Side-chain replacements in an antibody Fv against a biotin/lipoyl-binding protein

The target is a bacterial biotin/lipoyl-binding protein, or one domain of it. The site considered here is made mostly of loops, with a small contribution from two strands.

Target sequence: MAQEVRLPKLSPSMQEGIVVEWLVREGDTVEAGQPLVQIESDKAVLDVESPTGGRLVRVAQPKGSRVPVGEVLALIE

Starting antibody Fv: VH: QVQLVQSGAEVKKPGASVKVSCKASGYTFTDSAINWVRQATGQGLEWMGWITIFNAKTGYAQKFQGRVTMTRNTSISTAYMELSSLRSEDTAVYYCAREDDMTTSTALDYWGQGTTVTVSS VL: QSVLTQPPSVSAAPGQKVTISCSGSSSNIGKDNVSWYQQLPGTAPKLLIYDNDERPSGIPDRFSGSKSGTSATLGITGLQTGDEADYYCGTWDTSVIDRYVFGGGTKLTVL

The predicted pose of the binder on its target:
């Protein structure tokens, strides 16, 4: 059963972020708390960490994507 | 039903520390931040800081920097606030309050019942 | 001194209308959405209005909010004695480092 990794607000006023760089690839095994992707907001570049361990089966937002808060970034199985 | 239940009242002496717990239920705890707010008798609300439950990132009000530590244990859906080097002016009711991190709203939408901390010699 | 300025008290008779103002700046109300909190005597605060003018489930439509520029307003119509409470505006402020700020509170008395 796949778990969605969604973009949380990484600062109080954040409405969206830009995908700067993926730190993992589809097919990689990840651990809970592992940084997955760098997101740029108007104030900083911040990492989104995996909520769970598993295998990264899909990257939904490629590098350069403009992603609203709450949107799906990746799937982990 | 979203619910935040805090630990019981504390009586402390100056120079001691206090650790208040806030147990969450009725929602996905990791989708939130917990803010801590205190209120001295007859006074307004004073924001102390927040912790994002997802990755334990914190931000503290400058007044409390160096004396406050906010933590969480996701396996029991509980947030903690520890305030050290207590003084009489730290006597207050301490609240935890939820912020939903999966929306752009910054509202503190659910509050715990409050924990009275009394600092007296 | 509060970053957000509210009148210390307001009063009106049952059935009447009141408004409570909240004055801030470009670093807070001018930039971020305002929430309003009701604190009944002896209880924890409760969210009353979020995102300037939205009501959570269970809040009657006689409570309303608005925002213009760097000021926000809470409106309460059809006043009831159970509305006697302290009312706080709140929002994020970015003037130094990001922090949540509350107004000083307004005591509503229903006469």
């Amino acid at each position: 059963m796949a778990q969605e990794v969604r973009l949380p607000k990484l600062s109080p006023s954040m409405q969206e972020g830009i995908v700067v760089e993926w730190l993992v690839r589809e097919g990689d095994t990840v651990e809970a708390g592992q940084p997955l992707v760098q997101i740029e907001s108007d104030k900083a570049v911040l990492d989104v960490e995996s909520p769970t361990g598993g295998r990264l089966v899909r990257v939904a937002q490629p590098k350069g994507s403009r992603v609203p808060v709450g949107e799906v970034l990746a799937l982990i199985e | 039903q979203v619910q935040l239940v805090q630990s019981g009242a504390e009586v402390k002496k100056p120079g001691a520390s206090v650790k208040v717990s806030c147990k969450a239920s009725g929602y996905t705890f990791t989708d939130s931040a917990i803010n801590w707010v205190r209120q001295a008798t007859g006074q307004g609300l004073e924001w102390m800081g927040w912790i994002t439950i997802f990755n334990a990132k914190t931000g503290y009000a400058q007044k409390f920097q160096g004396r406050v530590t906010m933590t969480r244990n996701t396996s029991i859906s509980t947030a903690y606030m520890e305030l050290s080097s207590l003084r009489s002016e730290d006597t207050a009711v301490y609240y935890c309050a939820r912020e939903d991190d999966m929306t752009t709203s910054t509202a503190l939408d659910y509050w715990g019942q409050g924990t009275t901390v009394t600092v007296s010699s | 001194q509060s970053v957000l300025t509210q009148p210390p008290s307001v009063s009106a008779a049952p059935g009447q209308k009141v408004t409570i103002s909240c004055s801030g700046s470009s670093s807070n109300i001018g930039k971020d959405n305002v929430s309003w909190y009701q604190q009944l005597p002896g209880t924890a605060p409760k969210l009353l209005i979020y995102d300037n003018d939205e009501r959570p489930s269970g809040i009657p439509d006689r409570f309303s909010g608005s925002k213009s520029g760097t000021s926000a307003t809470l409106g309460i119509t059809g006043l009831q004695t159970g509305d006697e409470a302290d009312y706080y505006c709140g929002t994020w402020d970015t003037s130094v480092i990001d922090r949540y700020v509350f107004g000083g509170g307004t005591k509503l008395t229903v006469l």

On the target, the site comprises the loop from Leu7 to Ser13, the further loop residues Gln15, Lys43, Val69 and Gly70, and the strand residues Arg6 and Leu46. Numbering runs sequentially along each chain and follows no antibody convention. Every structure and outcome described here is computed, and none is measured.

The first design makes the heavy-chain replacement Asp101Val, in CDR-H3. One would expect it to bind more tightly than the starting Fv, which cannot be placed on the target with any certainty. Val101 rests against target Lys9, and the two residues share a hydrogen bond between their backbones. Valine favors an extended backbone, which may suit this pairing, although there are no reliable earlier contacts for comparison. This variant becomes the working design.

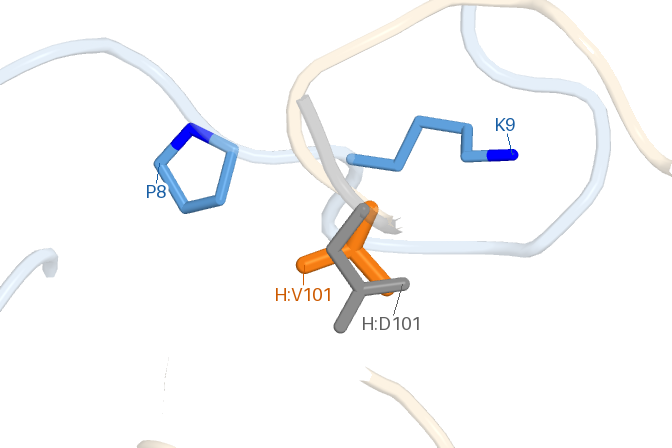
Heavy-chain Asp101Val beside target Pro8 and Lys9, with the old side chain in gray, the new one in orange and target residues in blue. In every panel, a dashed line is a polar contact in that particular model; a bond that most other predictions lack is treated as absent in the text.

In this binder, light-chain Asp32Tyr, in CDR-L1, is predicted to leave binding about the same. The aspartate only grazes target Ser13, whereas the tyrosine lies against it, and heavy-chain Trp50 gains a contact with target Ser11. Extra contact with these small polar residues seems to be worth little, and Asp32 stays.

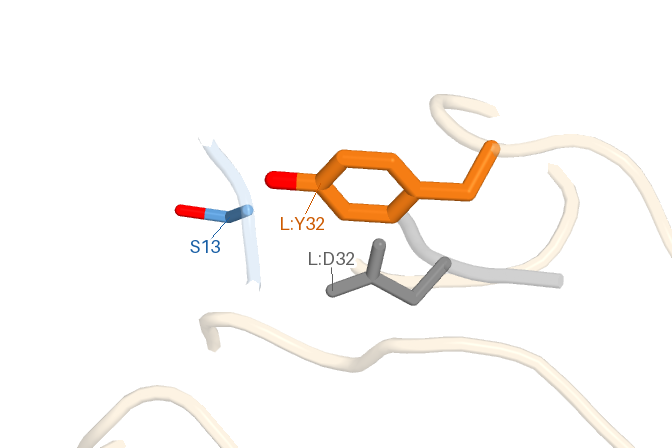
Light-chain Asp32Tyr beside target Ser13.

Next, heavy-chain Trp50Ile is examined, and computed binding is essentially unaffected. In CDR-H2, the tryptophan meets target Pro12, while the smaller isoleucine makes no lasting contact with the target. That contact therefore appears dispensable. The working design is unchanged.

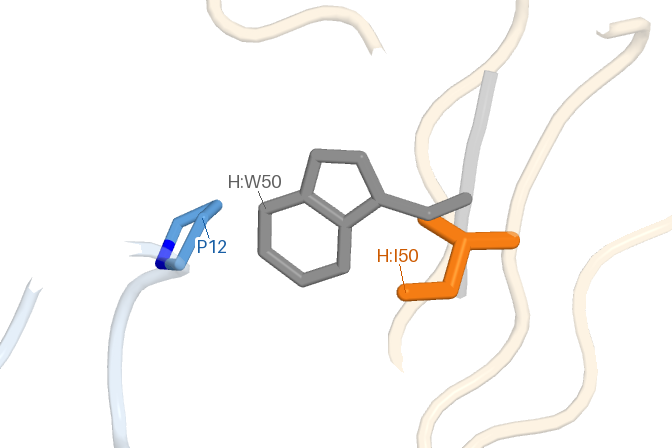
Heavy-chain Trp50Ile with target Pro12.

Under heavy-chain Glu99Leu, in CDR-H3, predicted binding is far better. The glutamate forms a salt bridge with target Lys9, and the leucine instead packs against both Lys9 and Pro12. Elsewhere, heavy-chain Met102 reaches target Arg6, the backbone of heavy-chain Thr104 hydrogen-bonds to target Gln15, and light-chain Trp92 meets target Ser13. A salt bridge must repay the cost of stripping water from two charges, so a nonpolar side chain against the proline ring and the lysine's hydrocarbon stem may be the better bargain. Leu99 joins Val101 in the working design.

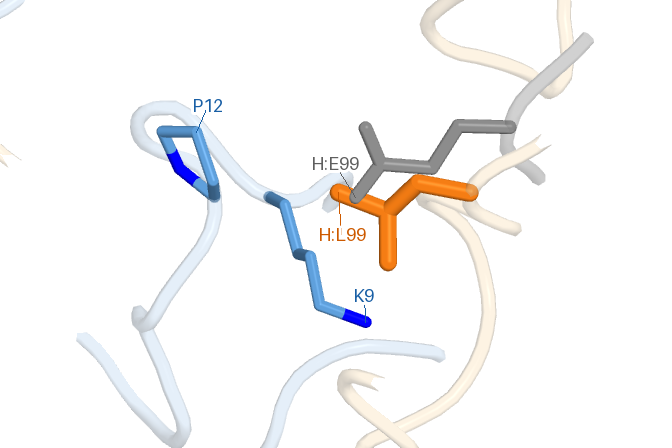
Heavy-chain Glu99Leu with target Lys9 and Pro12.

The design bearing light-chain Thr94Leu is modelled to engage the target about as tightly as the working design does. This CDR-L3 threonine brushes target Ser13 and Lys43. Leucine makes fuller contact with Ser13 but no longer touches Lys43, an exchange with no evident benefit, and it is not kept.

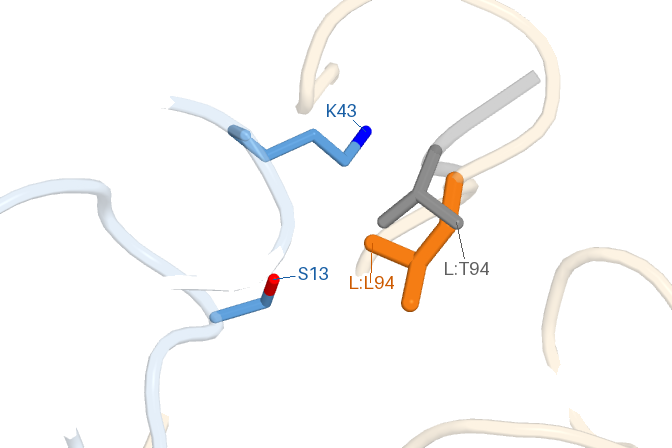
Light-chain Thr94Leu near target Ser13 and Lys43.

Heavy-chain Ser105Asn, in CDR-H3, can be called neutral for predicted binding. Serine and asparagine both hydrogen-bond to target Lys9 through their backbone, which plausibly explains why one small polar side chain can stand in for the other. Ser105 remains.

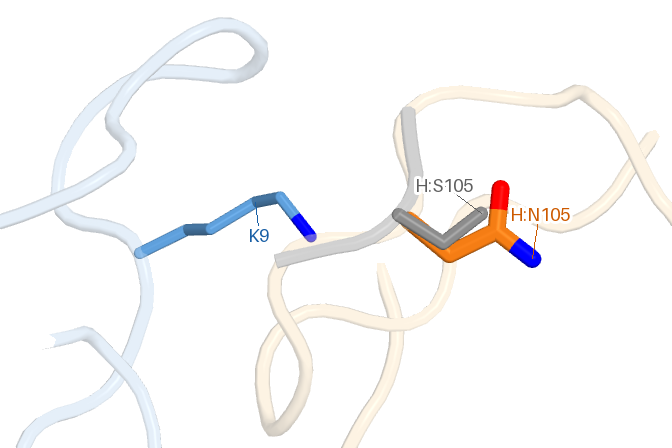
Heavy-chain Ser105Asn beside target Lys9.

One would expect the heavy-chain Met102Thr variant to bind far more weakly than the working design. From CDR-H3, methionine lies across target Arg6 and Pro8. Threonine loses both contacts and only skims target Val69 and Gly70. Its short, branched side chain probably cannot cover the surface that a long, flexible, nonpolar one does, so Met102 is retained.

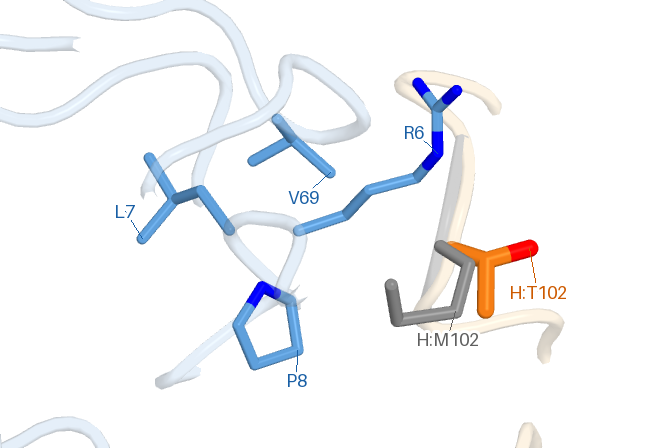
Heavy-chain Met102Thr among target Arg6, Leu7, Pro8 and Val69.

In the same loop, heavy-chain Asp100Tyr reduces predicted binding. The backbone of Asp100 hydrogen-bonds to target Lys9, a residue that Tyr100 hardly touches. Heavy-chain Val101 gains contact with target Pro8, and the backbone of heavy-chain Thr104 gains a bond to Lys9, but these do not compensate. The shifts suggest that a side chain can matter by shaping the loop even when the backbone makes the contact. Asp100 stays.

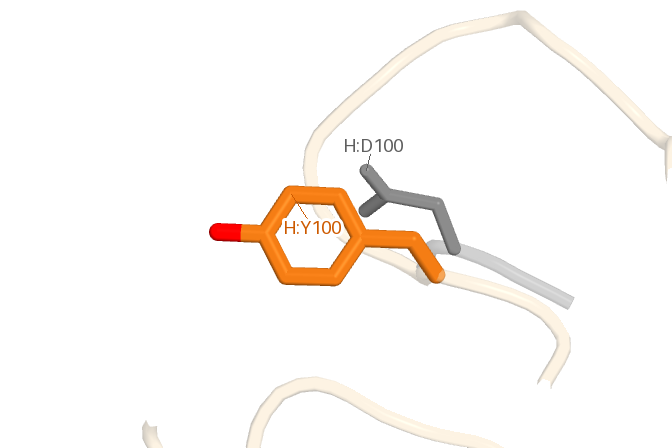
Heavy-chain Asp100Tyr, with no target residue near enough to be drawn.

Heavy-chain Met102Gln is examined next, and computed binding is greatly diminished. Glutamine keeps methionine's contact with target Pro8 but loses the one with Arg6. Since the two side chains are of similar length, reach alone seems insufficient. Taken with the threonine result, this suggests that the position needs nonpolar character too, and methionine is again retained.

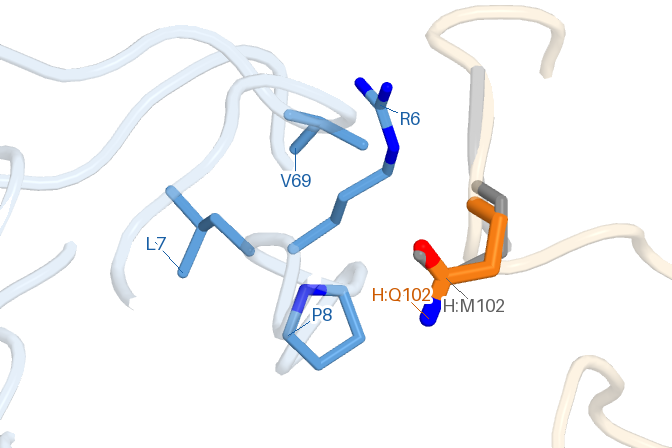
Heavy-chain Met102Gln among target Arg6, Leu7, Pro8 and Val69.

Under light-chain Asp98Tyr, in CDR-L3, modelled binding is far worse. The aspartate sits against target Pro12 and hydrogen-bonds to both the backbone and the side chain of Ser13. Tyrosine spreads over target Ser11, Pro12 and Ser13 and bonds to Asp42, but gives up both bonds to Ser13. In the heavy chain, Leu99, Met102 and Thr104 also lose their respective interactions with target Lys9, Arg6 and Gln15, the last of them a hydrogen bond. The bulky ring may both remove a polar anchor and shift the way the Fv sits. The replacement is set aside.

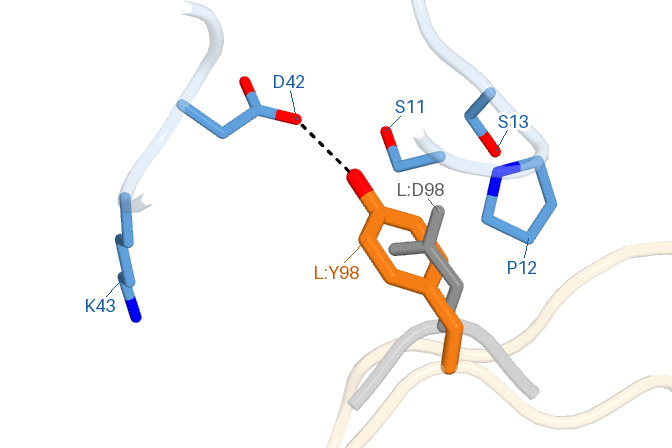
Light-chain Asp98Tyr with target Ser11, Pro12, Ser13, Asp42 and Lys43.

The design bearing light-chain Trp92Tyr, also in CDR-L3, is predicted to engage the target far less tightly than the working design does. Both rings contact target Pro12 and Ser13, while a backbone hydrogen bond to target Lys9 passes from heavy-chain Asp100 to heavy-chain Thr104. These contacts do not explain so large a loss. Trp92 is kept.

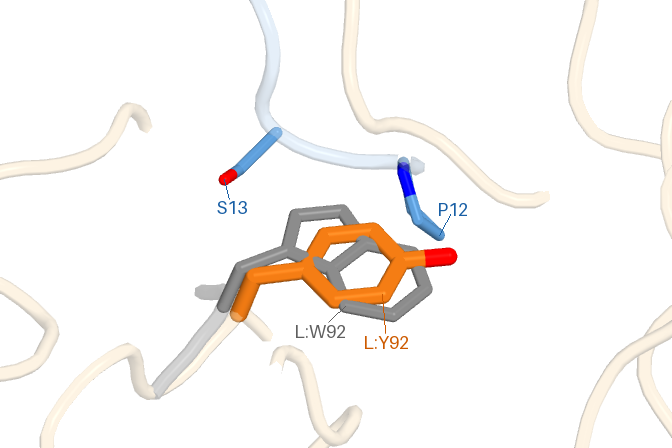
Light-chain Trp92Tyr beside target Pro12 and Ser13.

Light-chain Asp32Asn can be called a winner for predicted binding. In the working design, the aspartate now has no persistent contact with the target, and the asparagine only brushes target Ser13, which is little to account for the gain. Removing the charge while keeping the size may help. Tyrosine also removes the charge and brings no benefit, although it is tried before heavy-chain Leu99 is present. Asn32 is carried forward.

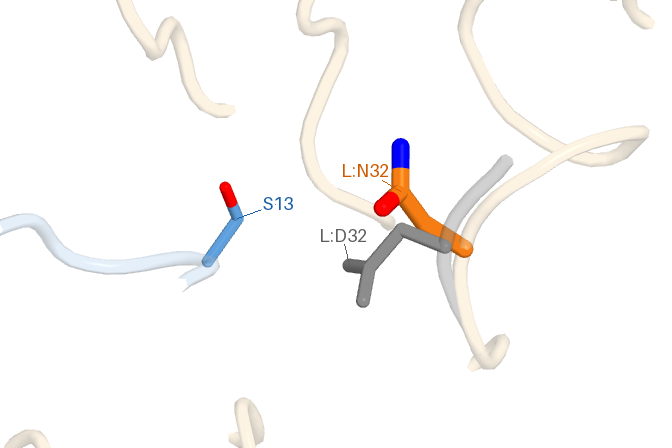
Light-chain Asp32Asn beside target Ser13.

One would expect the heavy-chain Trp50Leu variant to bind about as tightly as the new working design. Leucine preserves the tryptophan's contact with target Pro12. Together with the isoleucine result, this implies that the position does not need an aromatic ring. With nothing gained, Trp50 stays.

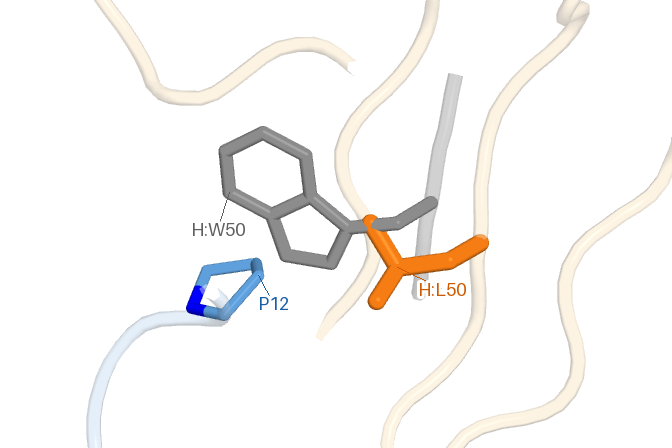
Heavy-chain Trp50Leu with target Pro12.

In this binder, heavy-chain Thr104Tyr sharply reduces computed binding. The backbone hydrogen bond to target Gln15 survives, but the side chain no longer rests on Gln15 and lies against target Pro68 instead. The compact threonine may fit beside the glutamine in a way that a large ring cannot. The working design keeps Thr104.

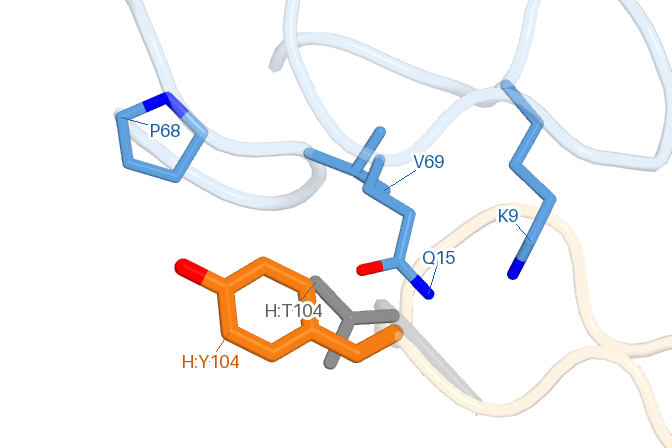
Heavy-chain Thr104Tyr with target Lys9, Gln15, Pro68 and Val69.

When heavy-chain Ser105Trp is examined, predicted binding is greatly diminished. Serine makes a backbone hydrogen bond to target Lys9, whereas the tryptophan variant cannot be reliably placed on the target at all. Since asparagine is tolerated here, a likely cause is too much bulk close to the target loop. The replacement is not adopted.

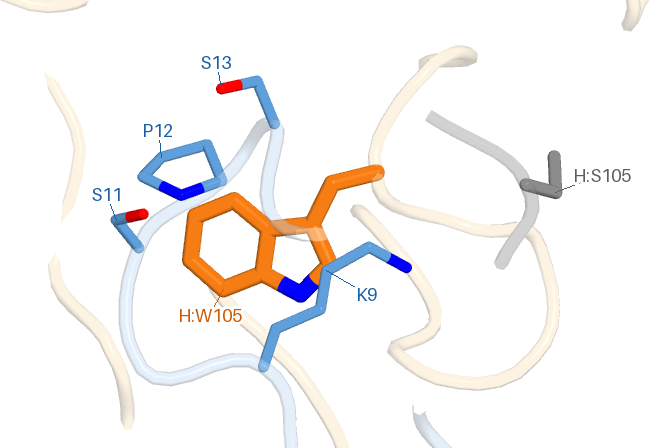
Heavy-chain Ser105Trp, laid onto the working design's pose, with target Lys9, Ser11, Pro12 and Ser13.

Under heavy-chain Phe54Trp, in CDR-H2, modelled binding is about the same. Phenylalanine contacts target Pro8, and tryptophan adds a contact with Leu10 and a hydrogen bond to the Lys9 backbone. Heavy-chain Met102 also reaches target Leu7, and light-chain Asp98 bonds to target Ser11, but heavy-chain Leu99 loses its contact with Lys9. The gains and the loss may cancel, and Phe54 remains.

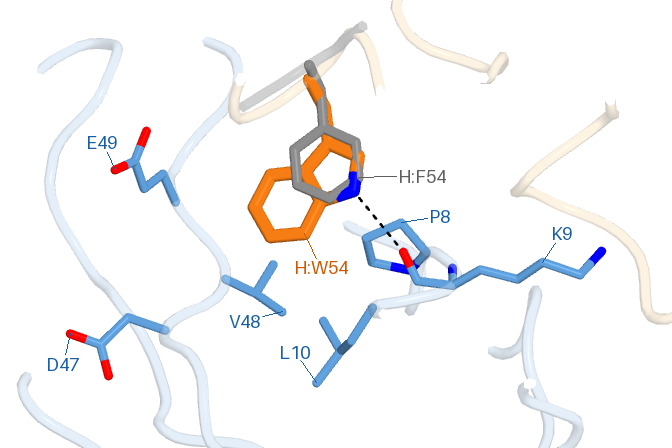
Heavy-chain Phe54Trp with target Pro8, Lys9, Leu10, Asp47, Val48 and Glu49.

The best design overall carries heavy-chain Glu99Leu and Asp101Val together with light-chain Asp32Asn. It is predicted to bind far better than the starting Fv, and its interface is modelled with confidence.

Final sequence: VH: QVQLVQSGAEVKKPGASVKVSCKASGYTFTDSAINWVRQATGQGLEWMGWITIFNAKTGYAQKFQGRVTMTRNTSISTAYMELSSLRSEDTAVYYCARLDVMTTSTALDYWGQGTTVTVSS VL: QSVLTQPPSVSAAPGQKVTISCSGSSSNIGKNNVSWYQQLPGTAPKLLIYDNDERPSGIPDRFSGSKSGTSATLGITGLQTGDEADYYCGTWDTSVIDRYVFGGGTKLTVL

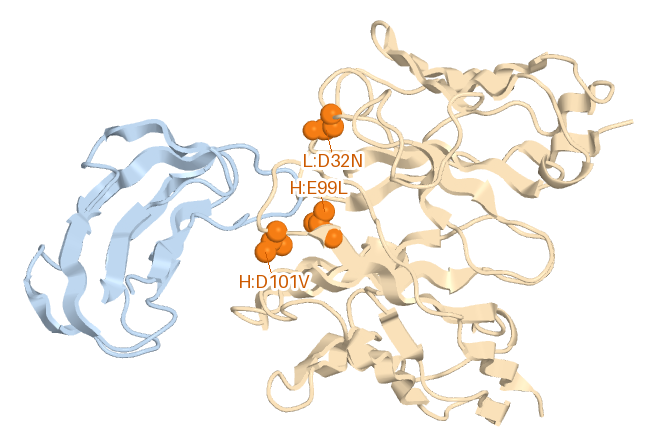
The whole final complex, with the target in pale blue, the Fv in pale orange and the side chains that differ from the start as orange spheres.

Against this target, the predictions favor a binder that surrounds Lys9 with backbone hydrogen bonds and nonpolar packing. Heavy-chain positions 100, 101, 103 and 105 supply the bonds, and leucine at 99 and valine at 101 are preferred to acidic residues, despite the lysine's positive charge. The rest of this loop does best with a long nonpolar methionine at 102 across target Arg6 and Pro8, aspartate at 100, a compact threonine at 104 beside target Gln15, and a small polar residue at 105.

In the light chain, the predictions favor tryptophan at 92 against target Pro12 and Ser13, a neutral asparagine at 32, and aspartate at 98, which hydrogen-bonds to target Ser13 and forms a salt bridge with target Lys43 in the final complex. The backbones of light-chain Thr94 and Val96 also bond to that lysine. Heavy-chain positions 50 and 54 and light-chain position 94 tolerate the replacements tried without benefiting from them. The changes to avoid are large aromatic residues at heavy-chain 100, 104 and 105 or light-chain 98, polar substitutes for heavy-chain Met102, and tyrosine in place of light-chain Trp92.